Mutations in a helical minibinder against a DinB family protein

A tyrosine lying beside two glycines on one helix marks the site studied here, on a DinB family protein from Sphingobacteriaceae. The binder is a helical protein of 71 residues. All structures, and all judgments of whether a mutation helps or hinders binding, are computed rather than measured.

Target sequence: MHLQIQKIKATRTFLLNLVEGLTIEQLNQIPEGFNNNIIWNLAHLTAAQQSICYKRSGLKPVVQDKYFSPYLPGTKPDSFIDQAEAGTIKTLLLSSLDEFESDYKKGFFKTYTPFVTRYGVAIDTIDDAINFLPYHEGYHTGAIMALKRLVKV

Starting binder sequence: SDFDSLEDILEENNELLKNLTPRQLILVYSVMGFLFFNGDFTPETFQQILKILLAIKKNEEKFEKLFDFFQ

Folding the sequences together gives this model.
Amino acid sequence: MHLQIQKIKATRTFLLNLVEGLTIEQLNQIPEGFNNNIIWNLAHLTAAQQSICYKRSGLKPVVQDKYFSPYLPGTKPDSFIDQAEAGTIKTLLLSSLDEFESDYKKGFFKTYTPFVTRYGVAIDTIDDAINFLPYHEGYHTGAIMALKRLVKV
Amino acid sequence: SDFDSLEDILEENNELLKNLTPRQLILVYSVMGFLFFNGDFTPETFQQILKILLAIKKNEEKFEKLFDFFQ
Repeated sequence: MHLQIQKIKATRTFLLNLVEGLTIEQLNQIPEGFNNNIIWNLAHLTAAQQSICYKRSGLKPVVQDKYFSPYLPGTKPDSFIDQAEAGTIKTLLLSSLDEFESDYKKGFFKTYTPFVTRYGVAIDTIDDAINFLPYHEGYHTGAIMALKRLVKV
Repeated sequence: SDFDSLEDILEENNELLKNLTPRQLILVYSVMGFLFFNGDFTPETFQQILKILLAIKKNEEKFEKLFDFFQ
């Protein structure tokens, strides 16, 4: 069992509970003066993890591209996400991590394209990526908590 | 969970938070969430970061650079 992967799963479980009572309209709301919403932040967690873990290892993401490319860093919401799509985004938060943990145990992450995050953290290996991800998850968890405080009925 | 503790700290400081713009509120919460996993999150650290953000809010260029840095 990889403790950091379990920590990320626990964080995402907290997020799913946090947003459980929100309507599809609330998930899509972009507060005045801001450029994204709760549903984008949820999908972004999956997309960022797939990018940092799979793409940086020379592997294809294990999620469909429609849940990957539109949610990478530098993107923002461009259309309304309906209930069915939101359900898929929520499901992928945990299912993508279960698949990642399985792939990690199988040793699929043999090479890595190094980079430095905008926070100044050097990521040279898959294990560096796993150790960094909780910080990124924490950032977007905080963002979702603030967005939830801001969304209207 | 540990995120319940983060939410409690943020609720205890609601007087400081209630006058923030949406962008300021999101930045404060995001930075707090980021620091939470570093283990350095304390009520004192929160107060210091909030004071810094409030001090730079009049300098829109510096605020936007900080906001972009954490995105």

In the starting model, the binder's second helix runs along the target from P134 to L150, passing that tyrosine, Y139, and the glycines G138 and G142. The first helix reaches target F14 and M145, and the fourth meets Y139 and the target loop carrying R118 and Y119. Each design is made from, and compared with, the running best, initially this starting binder.

Due to S30E and G33Y, the predicted interaction is severely undermined. In the second helix, binder S30 rests on target Y139 and hydrogen-bonds to the backbone of A143, while binder G33 only grazes G138 and Y139. The variant cannot be placed reliably. Larger side chains may hold the helices apart, although the two effects cannot be separated here.

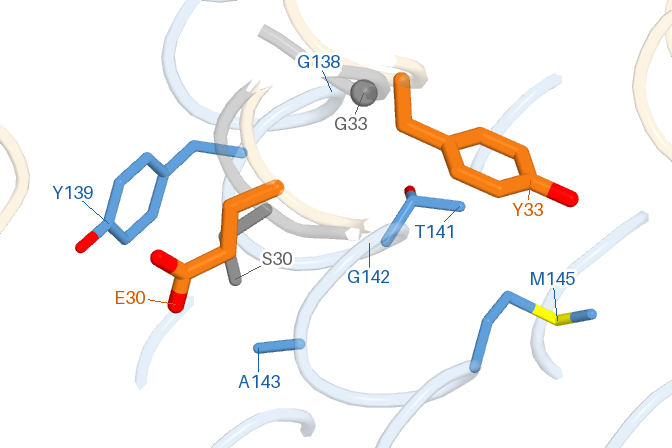
S30E and G33Y, with old side chains gray and new ones orange, near target G138, Y139, G142 and A143 in blue. In every panel, a dashed line is a polar contact in that particular model; the text counts only contacts that most of the models share.

The variant with L25Q and Y29F shows a large loss of predicted affinity. Earlier in the same helix, binder L25 lies against target R149 and L150, and binder Y29 covers G142, M145 and A146 while hydrogen-bonding to R149. No dependable complex emerges. One mutation makes a hydrophobic contact polar and the other removes a hydroxyl, so either could be responsible.

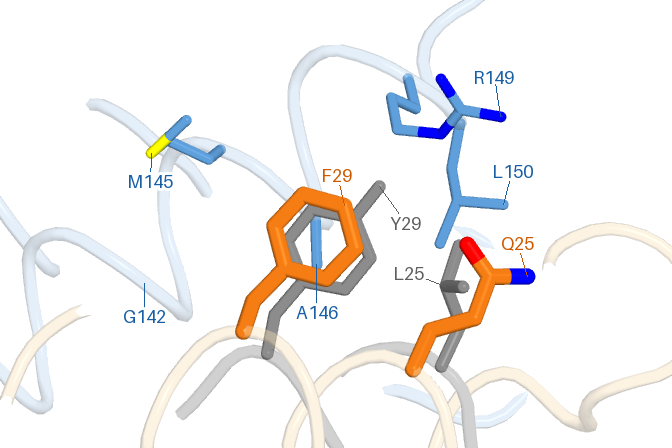
L25Q and Y29F beside target G142, M145, A146, R149 and L150.

For binding to the target, L6M with S30W is predicted to be beneficial. Binder M6, in the first helix, keeps leucine's contact with target M145 and also reaches F14. Binder W30 stays on target Y139 and trades serine's hydrogen bond for packing against A143. Nearby, binder F3 shifts from target T141 to A10, binder E7 moves from M145 to F14, and binder L17 meets R149. Broader nonpolar coverage may explain the gain, which cannot be assigned to either mutation alone. Both are carried forward.

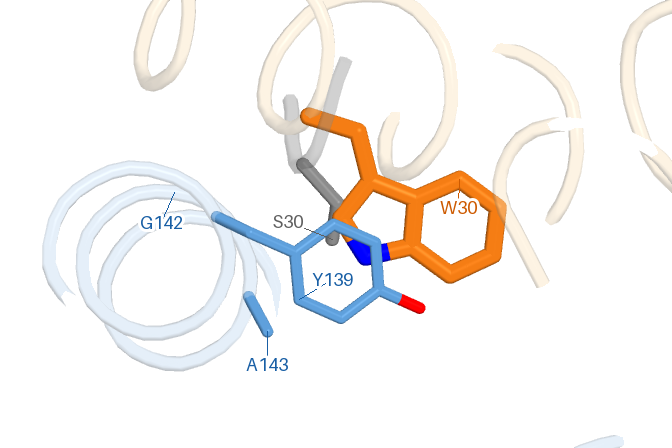
S30W beside target Y139, G142 and A143.

Due to F3L, the modelled interaction is greatly weakened. Binder F3, near the start of the first helix, spans target A10, T11 and F14, whereas leucine reaches only F14. Contacts also lapse elsewhere, including a hydrogen bond from binder N38 to target Y135. The smaller side chain appears unable to cover this patch.

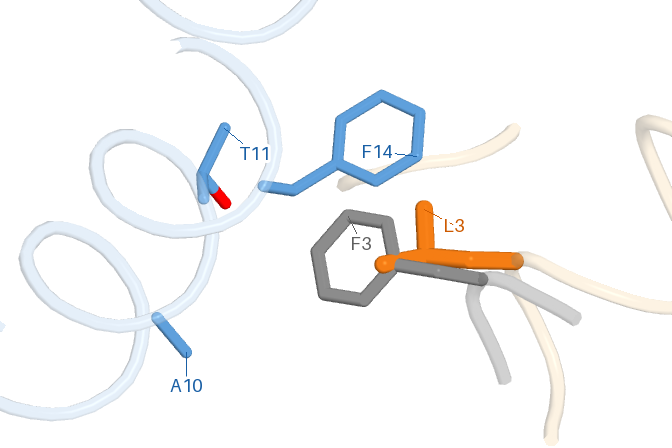
F3L beside target A10, T11 and F14.

Variant G33Q gives a steep fall in predicted affinity. Binder G33 sits opposite target G138 and Y139, and with glutamine there the model finds no convincing bound arrangement. Together with the design containing G33Y, this suggests that glycine's sparse contact reflects a lack of room, since having no side chain lets helices approach closely.

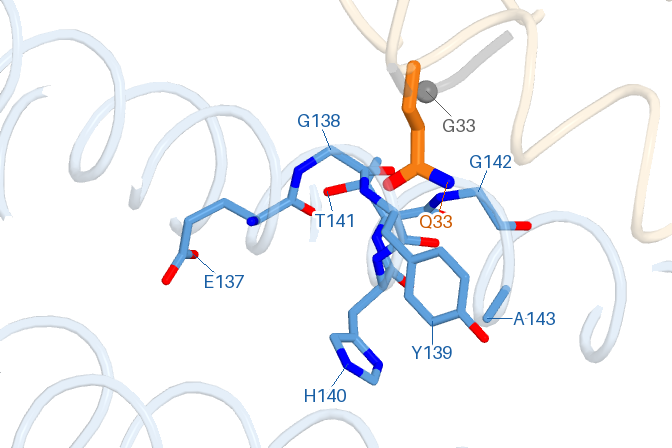
G33Q, laid onto the earlier design's pose, beside target residues E137 to A143.

For target binding, L25I with F70S is predicted to be very harmful. In the running best, binder L25 touches target A146, R149 and L150, while binder F70, in the fourth helix, rests on Y139 and forms a backbone hydrogen bond to it. The variant's placement is uncertain. Isoleucine branches nearer the backbone and may fit the helix less well, and serine gives up the ring, but their shares of the loss are unknown.

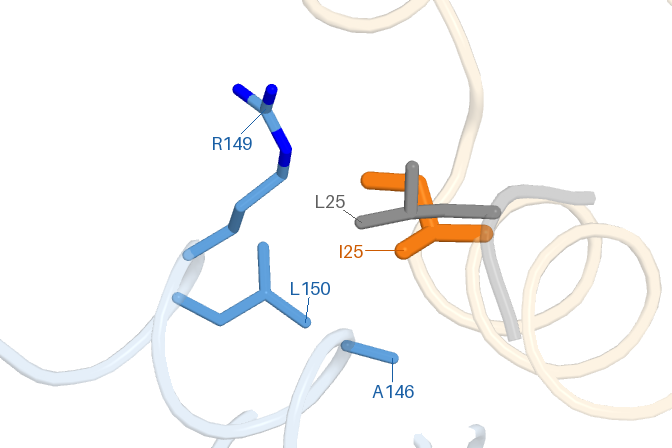
L25I beside target A146, R149 and L150.

Due to F34M and F70V, the computed interaction is strongly undermined. Binder F34, in the second helix, leans on target Y135, whereas methionine here only brushes Y135, G138 and Y139. Binder V70 retains the backbone hydrogen bond to target Y139 but loses the packing that the ring supplied. Contact with the tyrosines thins at both positions, so this design alone cannot locate the cause.

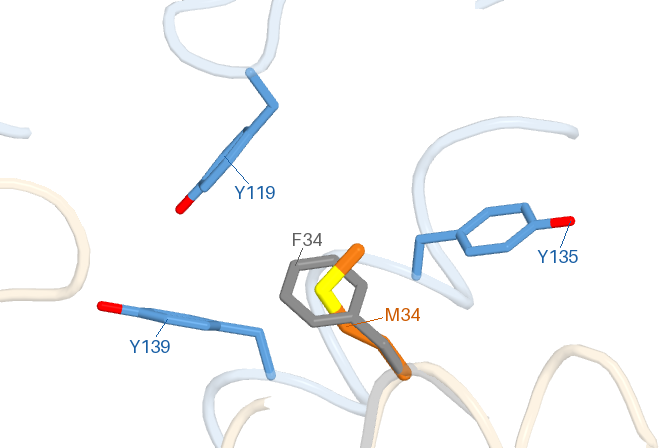
Binder F34M beside target Y119, Y135 and Y139.

The variant with F3I and F37W shows a large drop in predicted affinity. Binder I3 keeps only target F14, as leucine did. Binder W37, late in the second helix, touches the same target residues as phenylalanine, T11, P134 and G138, so its bulk finds no new partner. Lost coverage at position 3 is a plausible cause, though crowding by tryptophan may contribute.

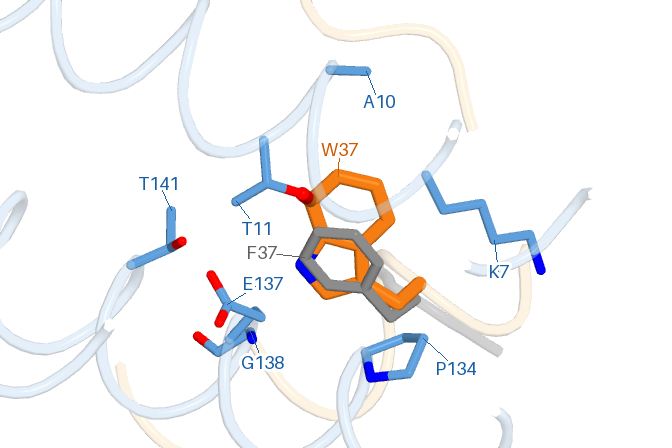
F37W beside target K7, T11, P134 and G138.

For binding to the target, Y29R is expected to be highly damaging. Binder Y29 lies over target G142, M145, A146 and R149, and the arginine variant has no trustworthy pose. The small glycine and alanine probably offer a shelf suited to a flat ring. Arginine removes that ring and would bring a positive charge near target R149.

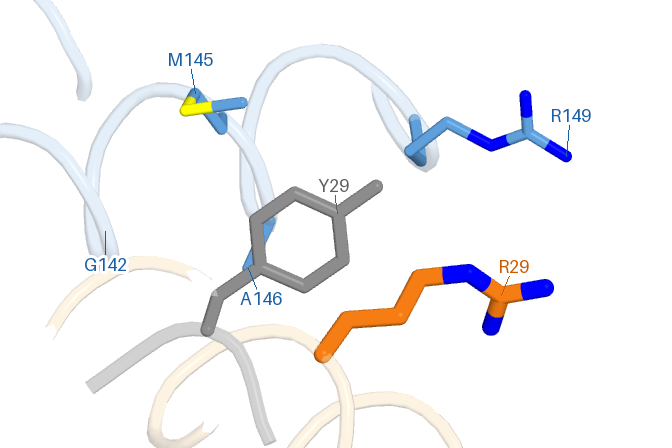
Y29R beside target G142, M145, A146 and R149.

Due to M6L and L10F, the predicted interaction is much weaker. Returning binder position 6 to leucine keeps target M145 but gives up F14. One turn along, binder F10 presses on M145, which L10 scarcely reached, while binder M32 loses M145 and binder E7 loses F14. The new ring may displace its neighbours, but its effect is confounded with the reversion.

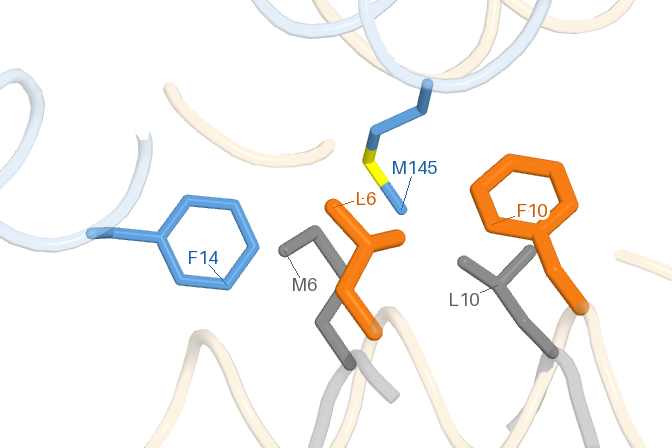
M6L and L10F beside target F14 and M145.

The variant with I26E and W30T suffers a large loss of predicted affinity. Binder I26, in the second helix, bridges target F34 and A146, and glutamate keeps only the former. Binder T30 still touches target Y139 and A143, though with a much smaller side chain, and contacts elsewhere are both gained and lost. A charge on a nonpolar patch, reduced coverage at position 30, or both could account for the result.

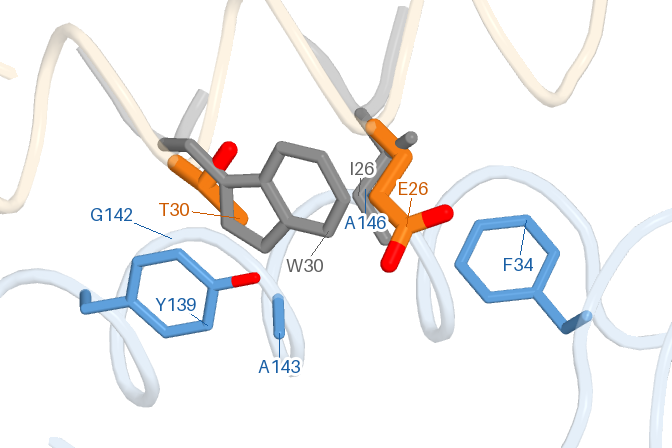
I26E and W30T beside target F34, Y139, A143 and A146.

For target binding, W30F is predicted to be severely harmful. Binder W30 lies against target Y139 and A143, and phenylalanine leaves the complex without a reliable arrangement. An aromatic ring is evidently not enough. The indole's shape or its NH group may matter, but the contacts do not explain why phenylalanine fares so poorly where the starting serine was accommodated.

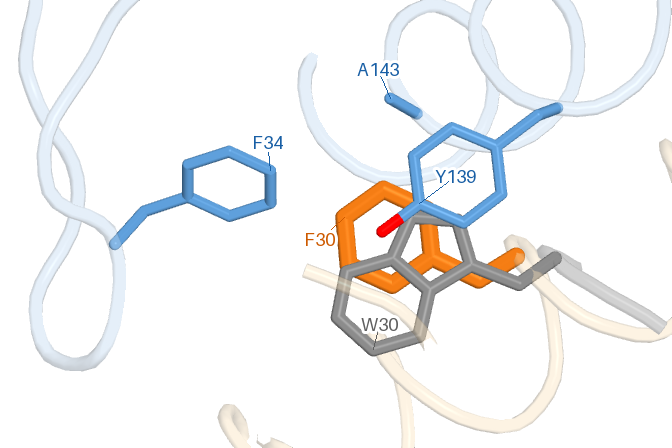
W30F beside target F34, Y139 and A143.

Due to binder F34M, the predicted interaction is reinforced. Phenylalanine contacts target Y135, whereas methionine settles against Y119 and Y139, perhaps because a flexible chain adapts better to these rings. Binder M32 loses touch with target M145, yet the design becomes the running best. The earlier pairing of F34M with F70V differs from this design only at position 70, which points to valine as the source of that loss.

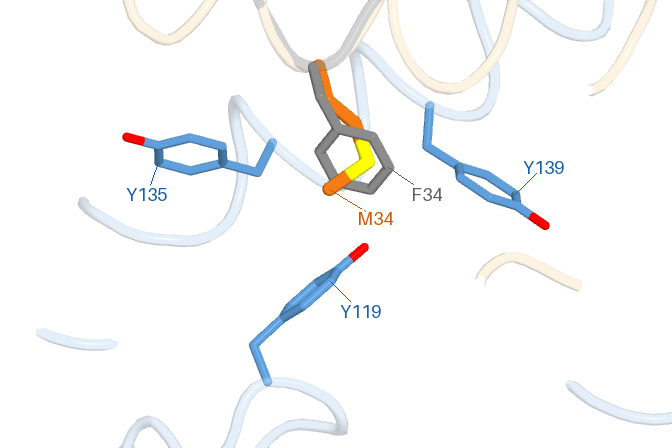
Binder F34M beside target Y119, Y135 and Y139.

Variant F37L brings a gain in predicted affinity. In the running best, binder F37 touches target T11 and G138. Leucine keeps both, adds packing against K7 and P134, and forms a backbone hydrogen bond to K7, while binder M32 regains target M145. A smaller hydrophobic group may let this end of the helix seat more closely, consistent with the poor showing of the design containing F37W. The mutation is carried forward.

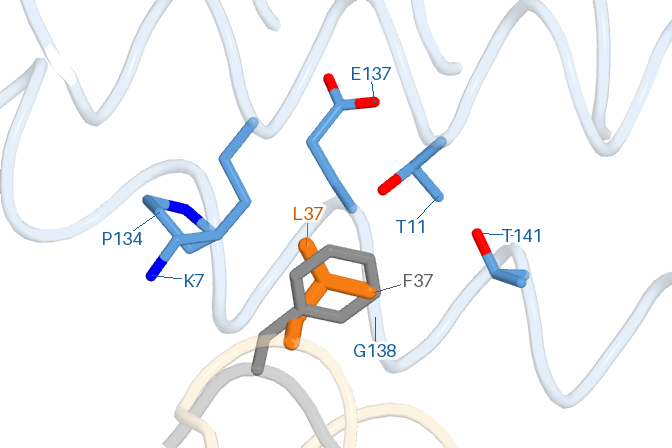
F37L beside target K7, T11, P134 and G138.

For binding to the target, Q71F is computed to be very detrimental. Binder Q71, the terminal residue just beyond the fourth helix, makes a backbone hydrogen bond to target Y139. The variant cannot be positioned with confidence. A backbone bond could in principle survive a change of side chain, so the contacts leave this loss unexplained.

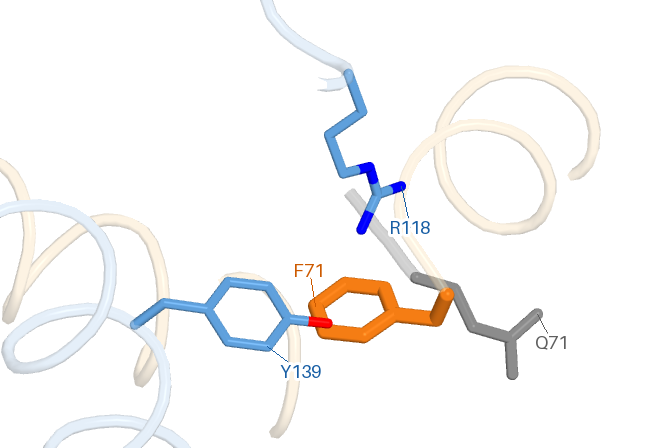
Q71F, laid onto the earlier design's pose, beside target R118 and Y139.

Due to F70V and Q71F, the modelled interaction is badly undermined. Binder F70 makes backbone hydrogen bonds to target R118 and Y139, alongside that from binder Q71 to Y139, and the variant yields no credible complex. Each mutation has already been linked to a loss, and combining them offers no rescue.

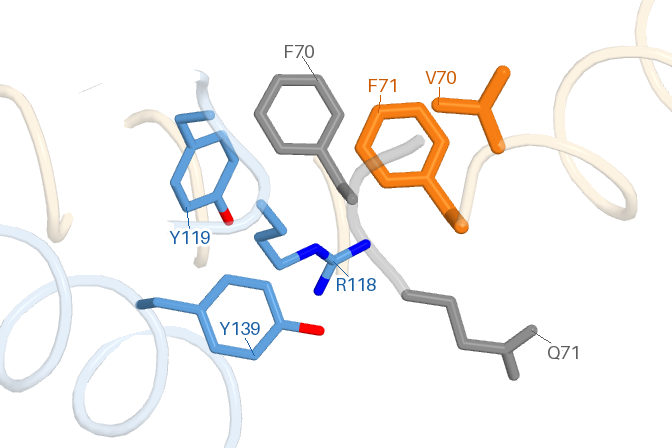
F70V and Q71F, laid onto the earlier design's pose, beside target R118, Y119 and Y139.

The best design overall carries L6M, S30W, F34M and F37L. It is predicted to bind far better than the starting binder, and its interface is modelled with confidence.

Final binder sequence: SDFDSMEDILEENNELLKNLTPRQLILVYWVMGMLFLNGDFTPETFQQILKILLAIKKNEEKFEKLFDFFQ

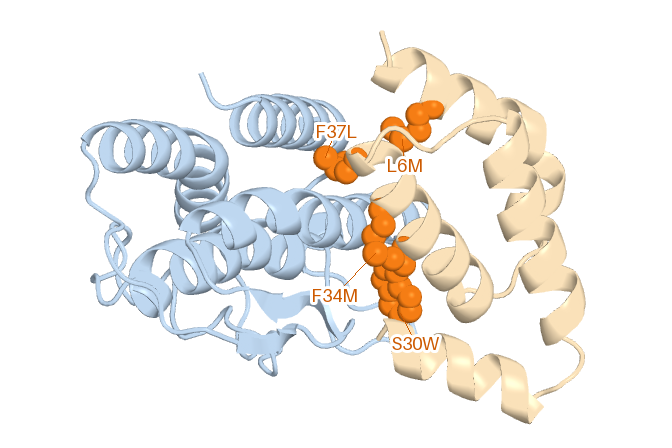
The final complex, with the target pale blue, the binder pale orange and side chains that differ from the start as orange spheres.

The predictions favor a largely hydrophobic binder helix laid closely along target G138 to L150. On that helix they prefer leucine at 25, isoleucine at 26, tyrosine at 29 over target G142 and A146, and tryptophan at 30 against Y139 and A143, although positions 25 and 26 were changed only alongside other mutations. Glycine at binder position 33 appears to allow the close approach, while methionine at 34, among the target tyrosines, and leucine at 37, near target K7 and T11, each outperform phenylalanine.

On the flanks, the predictions favor binder F3 across target A10, T11 and F14, probably M6 between target F14 and M145, and an intact F70 and Q71 at the terminus, where backbone hydrogen bonds engage target R118 and Y139. They disfavor bulk at binder position 33, smaller aliphatic residues at 3 and 70, phenylalanine at 30 or 71, and charge on the nonpolar face, most clearly arginine at 29.